A phenylalanine on one of the target's helices lies amid the binding site, which also offers other nonpolar side chains, asparagines and a patch of glutamates. The target is a HigA family addiction module antidote protein from Corynebacterium, and the binder is a helical minibinder of 69 residues.

Target sequence: MLNSLTTTDFIDPVHPGEVLRLEFLDGFELSGQALAEAIHVPAEVVDDLVKERRGLDADLAIRLARFFSTTEAFWMNLQSNYDLRVGRKVLGDSINDIAPLESA

Starting binder: SEELKKLLKELKEMLASGEADSEEILAIVKEFVKKNKVSEFVKRLLLRFAKNGYFEVLVEFIESLLARQ

Predicted starting complex, target first:
């Protein structure tokens, strides 16, 4: 019985928009509007992302990587990790009904 | 920095081995941020990704930091 979740993929799906909002925008004291202008996207694209209404695609990953001097994979991996954690929560134990391919 | 390169190498080796667990990786990151002077931004991201098991993201973040030199 676990009252505290510390080490599993199911603990805390972190949306890329949360990371952008809390660690980048707030951390560098940037507004979403200033970011949207800097990376040449409509303001609603950034607003939707930070409010977690949309995911992060390759176009945004490339622009954010350029602006914040990260790798592009940093942003894409944030999105893929979010999708997998959410997907695993939805599937739950039902994934065990799929038998692995025998002998490999 | 030299310390950051060592952290990256250690994390990559742990992940490639398939034997690393999240507690070991978190402990290594905690020790690194305790012993080294890093910005609050870097410290928060290193710890956040280690605590939440985002190890591939953790590696990419460290690579980003090194590439800025």
């Amino acid at each position: 019985m676990l009252n505290s979740l510390t080490t599993t993929d199911f603990i805390d799906p972190v949306h890329p928009g949360e990371v952008l909002r809390l660690e980048f925008l707030d951390g560098f004291e940037l507004s979403g509007q200033a970011l949207a202008e800097a990376i040449h996207v409509p303001a609603e694209v950034v607003d939707d992302l930070v409010k977690e209404r949309r995911g992060l695609d390759a176009d945004l990953a490339i622009r954010l990587a350029r602006f914040f001097s990260t790798t592009e994979a940093f942003w894409m991996n944030l999105q893929s990790n979010y999708d997998l954690r959410v997907g695993r929560k939805v599937l739950g134990d039902s994934i065990n009904d799929i038998a692995p391919l025998e002998s490999a | 920095s030299e310390e950051l390169k060592k952290l990256l190498k250690e994390l990559k080796e742990m992940l490639a081995s398939g034997e690393a667990d999240s507690e070991e990786i978190l402990a290594i990151v905690k020790e690194f941020v305790k012993k080294n002077k890093v910005s609050e931004f870097v410290k928060r991201l290193l710890l956040r990704f280690a605590k939440n098991g985002y190890f591939e993201v953790l590696v990419e973040f460290i690579e980003s930091l090194l590439a800025r030199q």

All structures and binding effects here are computed rather than measured, so any of them may be mistaken.

The starting binder meets the target mainly through its third and fourth helices. Its F49, V57, E60 and F61 surround that phenylalanine, target F74, while its R44 and R48 face the glutamates. Each design is built on, and compared with, the best so far, called the working design.

The first design, F49→W + N52→K + Y54→F + E56→A, scores below the start. Originally, binder F49 rests against target F74 and L78, Y54 hydrogen-bonds to the backbone of target V14, and N52 and E56 only graze the surface. The variant cannot be placed reliably, and no single swap can be blamed. The start remains the working design.

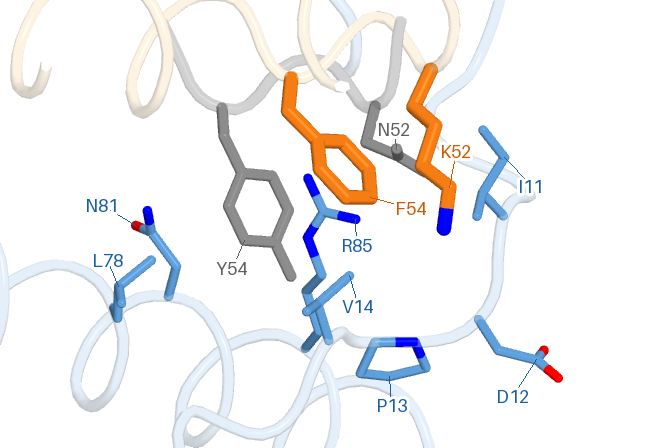
Y54→F + N52→K near target V14, L78, N81 and R85, with old side chains gray, new ones orange and target residues blue. The close-ups each come from a single predicted structure, whose polar contacts are dashed; the text goes by what most predictions agree on, which may be fewer bonds.

E23→S, in the binder's second helix, is predicted to be neutral. Neither side chain keeps contact with the target. Elsewhere, binder R68 loses its hydrogen bond to the backbone of target F68, at no evident cost. The swap is not kept.

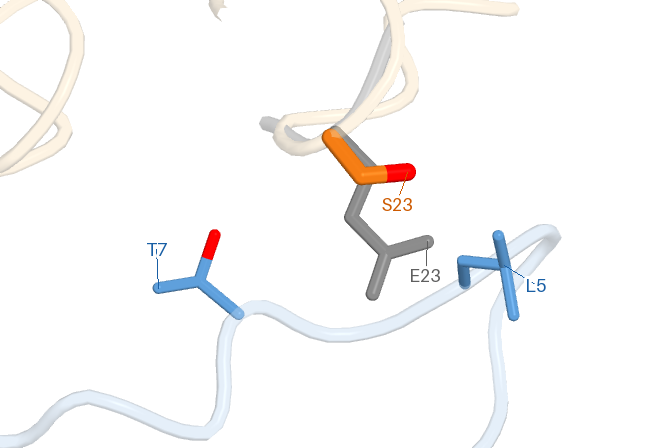
Binder E23→S, with target L5 and T7.

Next door, S22→Q leaves predicted affinity about the same. Glutamine is longer than serine but likewise finds no lasting partner on the target, and serine stays.

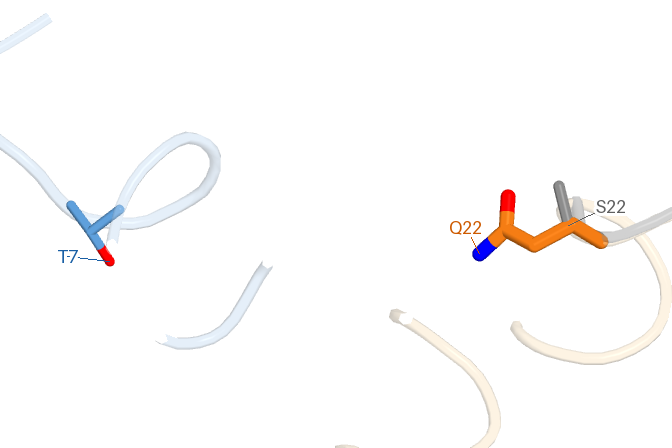
S22→Q, with target T7.

E56→N, in the fourth helix, is predicted to bind far more tightly. The glutamate only brushed target N77. The asparagine lies against N77, hydrogen-bonds to it through the binder backbone, and also bonds to target N81. A shorter, neutral amide that can both donate and accept hydrogen bonds plausibly suits these asparagines better than a carboxylate. This becomes the working design.

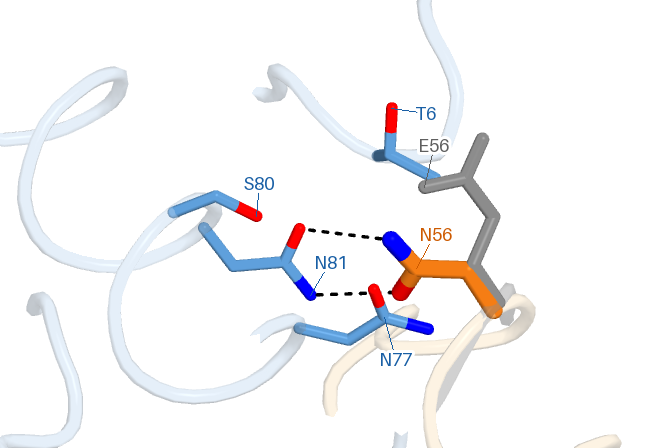
E56→N beside target N77, S80 and N81.

L65→V scores about level with the working design. This fourth-helix position has no consistent contact with the target before or after, so shortening it removes nothing obvious from the interface. Leucine is retained.

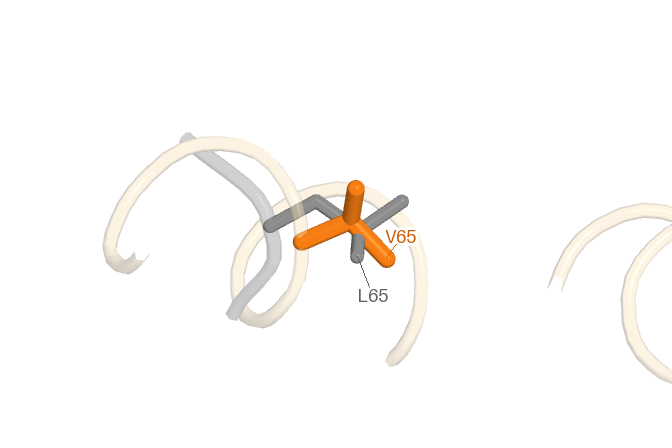
L65→V, with no target residue near enough to draw.

G53→L, in the loop between the third and fourth helices, is predicted to bind worse. Leucine reaches target I11 where glycine had no regular partner, but binder F49 loses contact with target V19. The loop may depend on glycine's backbone freedom, so that the added contact comes at a price. Glycine stays.

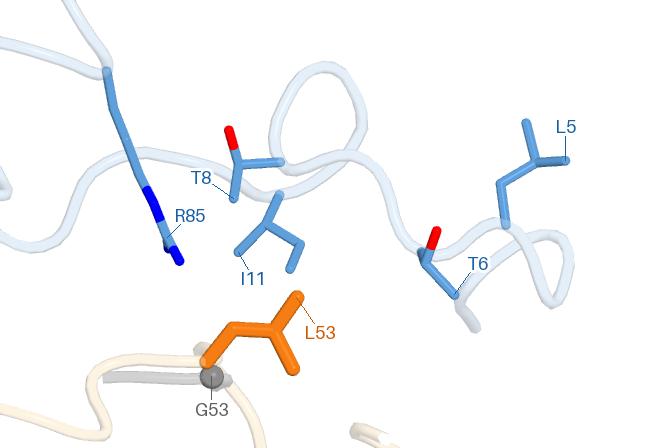
G53→L near target T6, I11 and R85.

With E60→F, predicted affinity is much lower. The glutamate, on the fourth helix, hydrogen-bonds to target T71 while leaning on A73 and F74. The ring still touches the latter pair and adds target N77, but cannot make the bond. Binder N56 also loses its backbone bond to N77, perhaps through crowding. A new bond from binder S64 to T71 apparently does not compensate, and the swap is dropped.

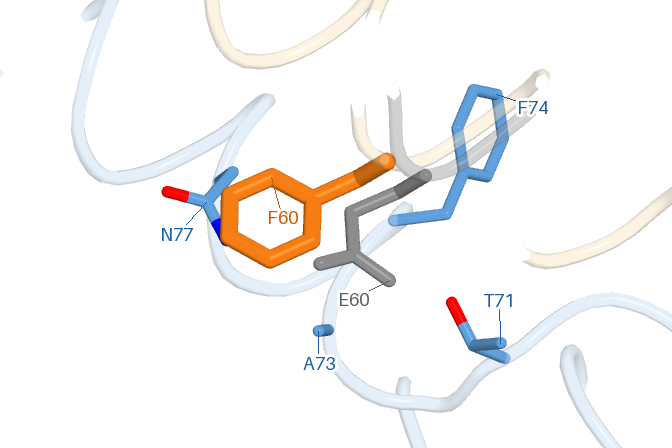
E60→F among target T71, A73, F74 and N77.

N56→T is predicted to bind more weakly. Threonine preserves the hydrogen bond to target N81 but gives up both the packing and the backbone bond with target N77. Binder G53 gains a backbone bond to target R85, which seems a poor exchange.

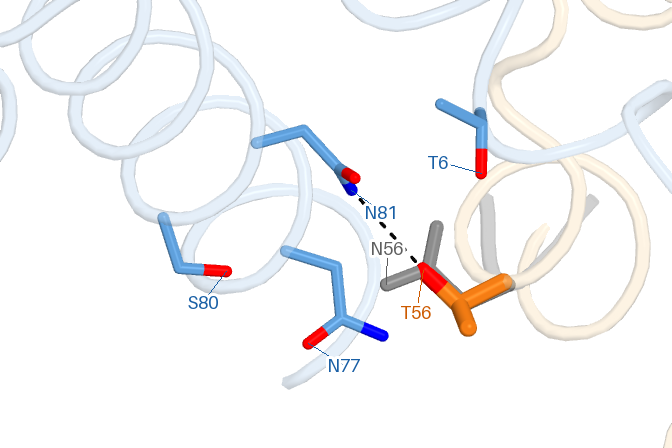
N56→T beside target N77, S80 and N81.

N56→S also scores below the working design, with the same contacts kept, lost and gained. Because serine is unbranched, threonine's branching is unlikely to be the whole explanation. Both side chains are probably too short to engage target N77 and N81 together, so asparagine stays.

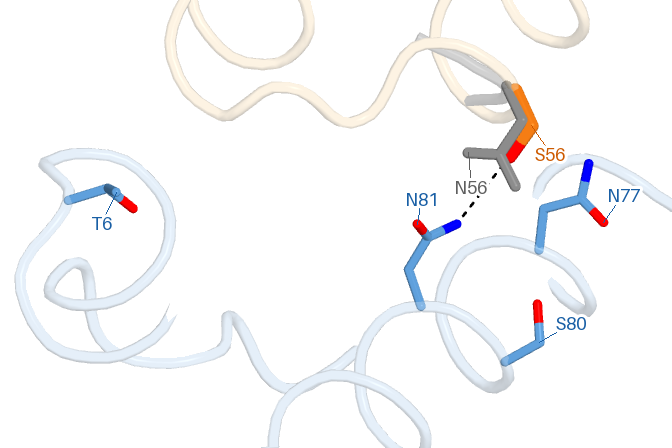
N56→S beside target N77, S80 and N81.

N52→E, at the end of the third helix, makes little difference to predicted binding. Asparagine skims target I11 and V14, whereas glutamate settles against V14 and bonds through its backbone to target R85. The contacts do not explain why this brings no gain, and the swap is left out.

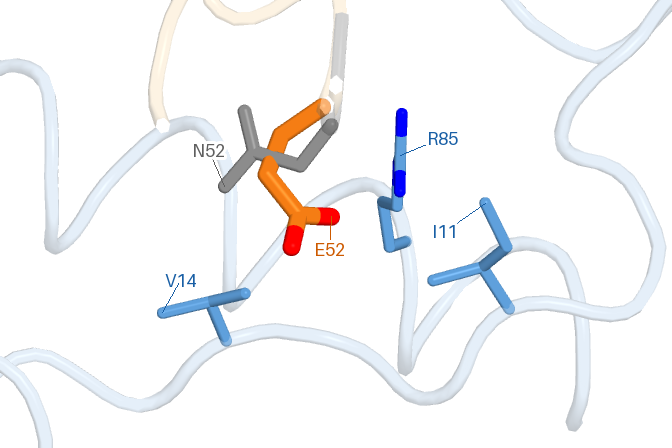
N52→E near target I11, V14 and R85.

V57→T is predicted to be strongly deleterious. Valine, on the fourth helix, nestles among target F74, N77 and L78, and with threonine no dependable binding arrangement emerges. The two have nearly the same shape, but a hydroxyl replaces a methyl group. The likely cost is burying a polar group against a largely nonpolar surface. Valine stays.

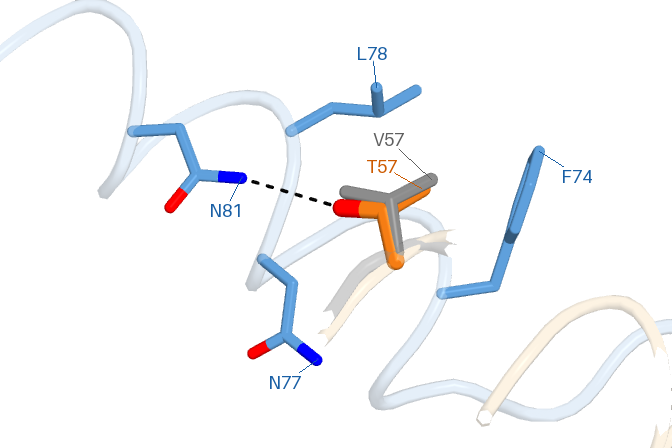
V57→T among target F74, N77, L78 and N81.

R44→K, in the third helix, is predicted to bind about equally well. Lysine maintains the salt bridge to target E23, suggesting that either positive side chain can serve here. The working design keeps arginine.

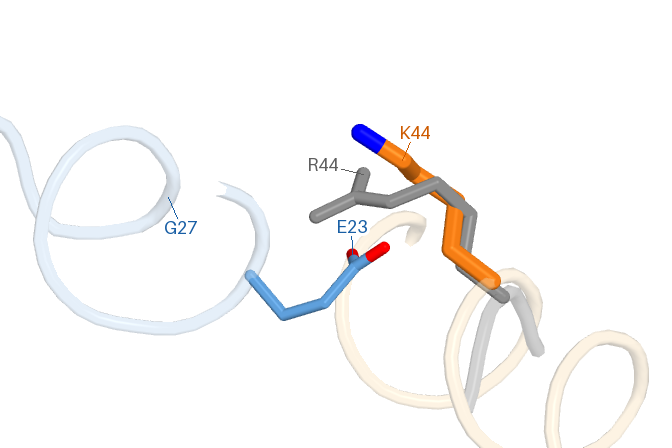
R44→K near target E23 and G27.

R44→I + N52→D + Y54→L + S64→N scores far below the working design. The binder sits differently, with I44 unable to bridge to target E23, L54 touching only target N81, and N64 lacking serine's bond to the backbone of target T71. Binder D52 does gain a hydrogen bond to N81 and a salt bridge to target R85. The loss cannot be assigned to any one swap, and the set is discarded.

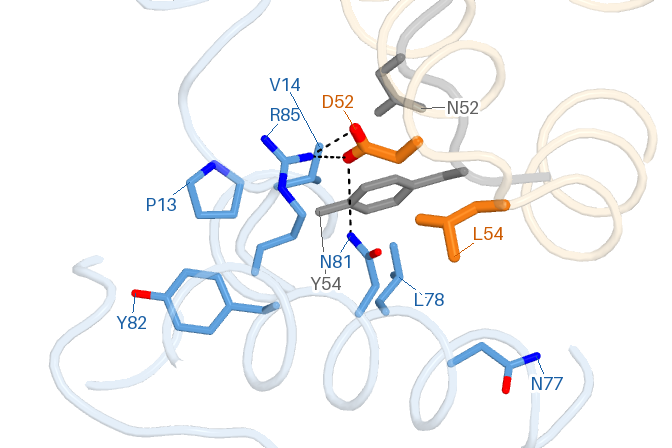
Y54→L + N52→D near target V14, L78, N81 and R85.

N52→A + V57→F + F61→Y + R68→N is predicted to bind much more weakly. No trustworthy placement is found, so there are no new contacts to read. Binder V57 and F61 both lay against target F74, and enlarging them could overcrowd that spot, though this design does not isolate the cause. The working design is unchanged.

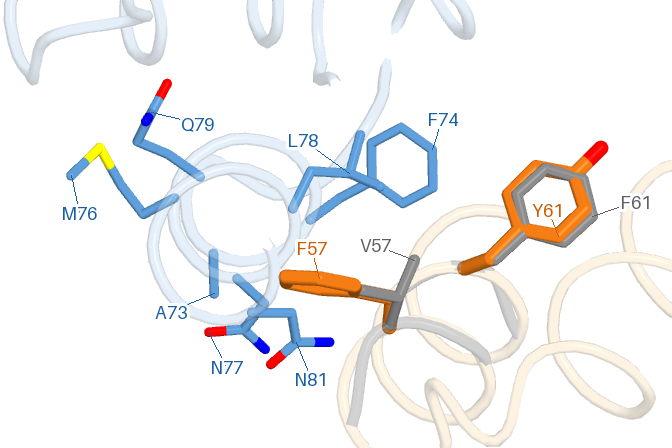
V57→F + F61→Y, overlaid on the earlier design's placement, near target F74, N77 and L78.

R68→N alone is predicted to be beneficial. Near the end of the fourth helix, arginine simply rested on target S69, while asparagine hydrogen-bonds to that residue's backbone. A short amide may fit this edge of the site better than a long, flexible cation. The swap joins the working design, and was probably not what sank the preceding combination.

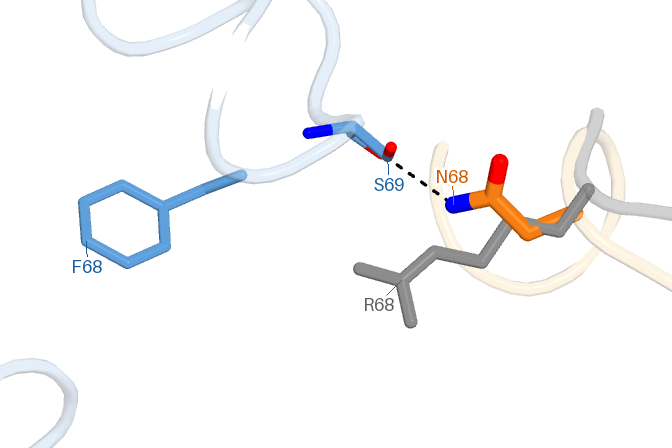
R68→N beside target F68 and S69.

Y54→L on its own scores above the working design. In the loop, tyrosine bonded to the backbone of target V14 and touched V14, L78, N81 and R85; leucine touches just V14 and N81. Binder N52 now rests on V14, while binder F49 loses target L78. These contacts do not readily explain the gain, though a smaller residue may let the loop settle. Leucine is carried forward despite its earlier appearance in a losing set.

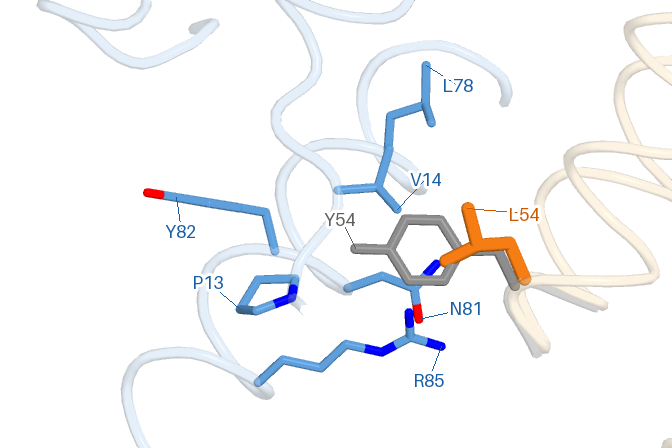
Y54→L near target V14, L78, N81 and R85.

With D21→T + I28→K + F41→W + F49→M, predicted affinity is higher. On the third helix, W41 keeps the contacts with target F24 and F28 and adds a hydrogen bond to the backbone of target E23, something tryptophan's ring NH allows. M49 holds on to target V19 but leaves F74. T21 and K28 make no sustained contact with the target. Elsewhere, binder S22 reaches target F10 and binder L45 loses target F24. Tryptophan is an appealing explanation, but the swaps share the credit, and all four are kept.

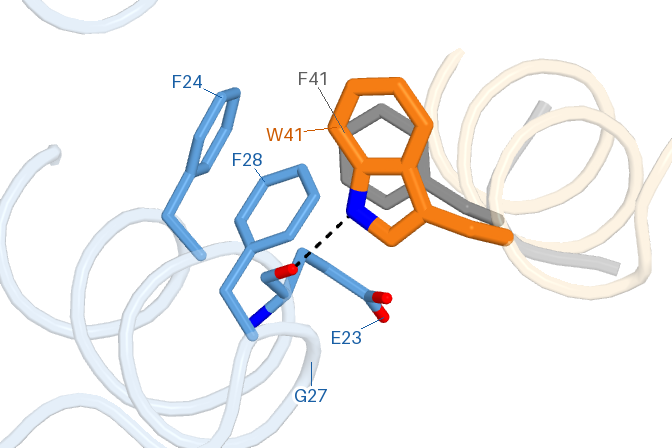
F41→W beside target E23, F24, G27 and F28.

L15→D + N52→D + E60→K + F61→Y is predicted to bind far worse. The binder shifts, bringing its D52 near the like charge of target E23, which loses its salt bridge with binder R44 and its backbone bond with binder W41. K60 lacks glutamate's bond to target T71, Y61 touches target T70 as well as F74, and D15 hardly reaches target L5. Repulsion and lost polar contacts could both contribute, but their effects cannot be separated. The set is rejected.

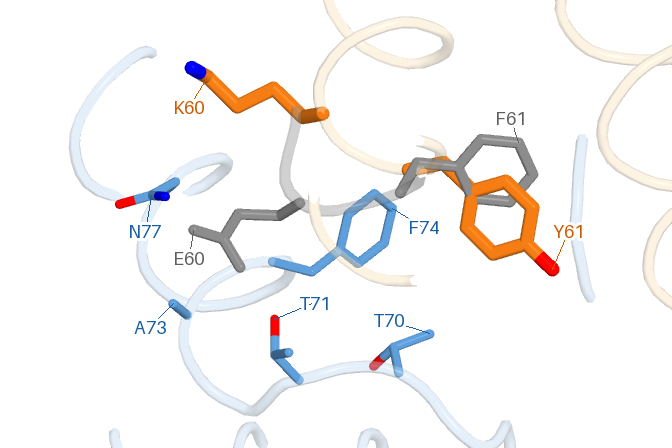
E60→K + F61→Y near target T70, T71, A73 and F74.

The best design overall therefore carries D21→T + I28→K + F41→W + F49→M + Y54→L + E56→N + R68→N. It is predicted to bind far better than the start, and its interface is modelled with confidence.

Final binder: SEELKKLLKELKEMLASGEATSEEILAKVKEFVKKNKVSEWVKRLLLRMAKNGLFNVLVEFIESLLANQ

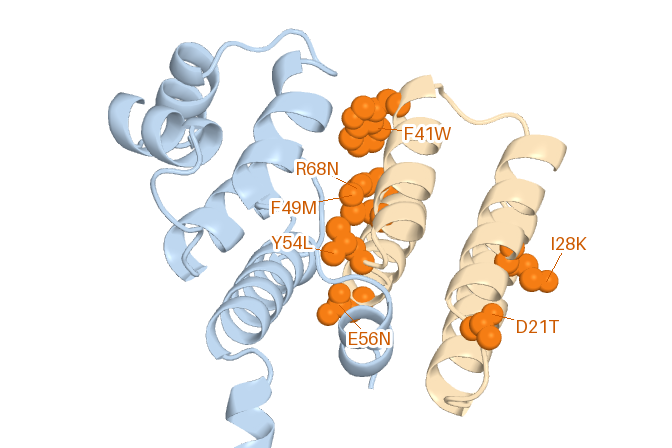
The whole final complex, with the target pale blue, the binder pale orange and side chains that differ from the start as orange spheres.

Against this target, the predictions favor a nonpolar center bordered by well-matched polar groups. Binder V57 and F61 cover target F74, with a small nonpolar side chain preferred at 57. Beside them, asparagine at binder position 56 engages target N77 and N81 and gives the largest predicted gain, while glutamate at 60 bonds to target T71. Asparagine at binder position 68 reaches the backbone of target S69.

On the third helix, the favored design has positive side chains at 44 and 48 facing target E23, with R48 also reaching target E18. It places tryptophan at 41 against target F24 and F28, and methionine at 49 against target V19, though these are supported only as part of a group. In the binder's loop, glycine at 53 and leucine at 54 do best. The predictions argue against a hydroxyl at 57, an aromatic ring at 60, bulk at 53, and glutamate, serine or threonine at 56, and they show little return from single swaps away from the interface.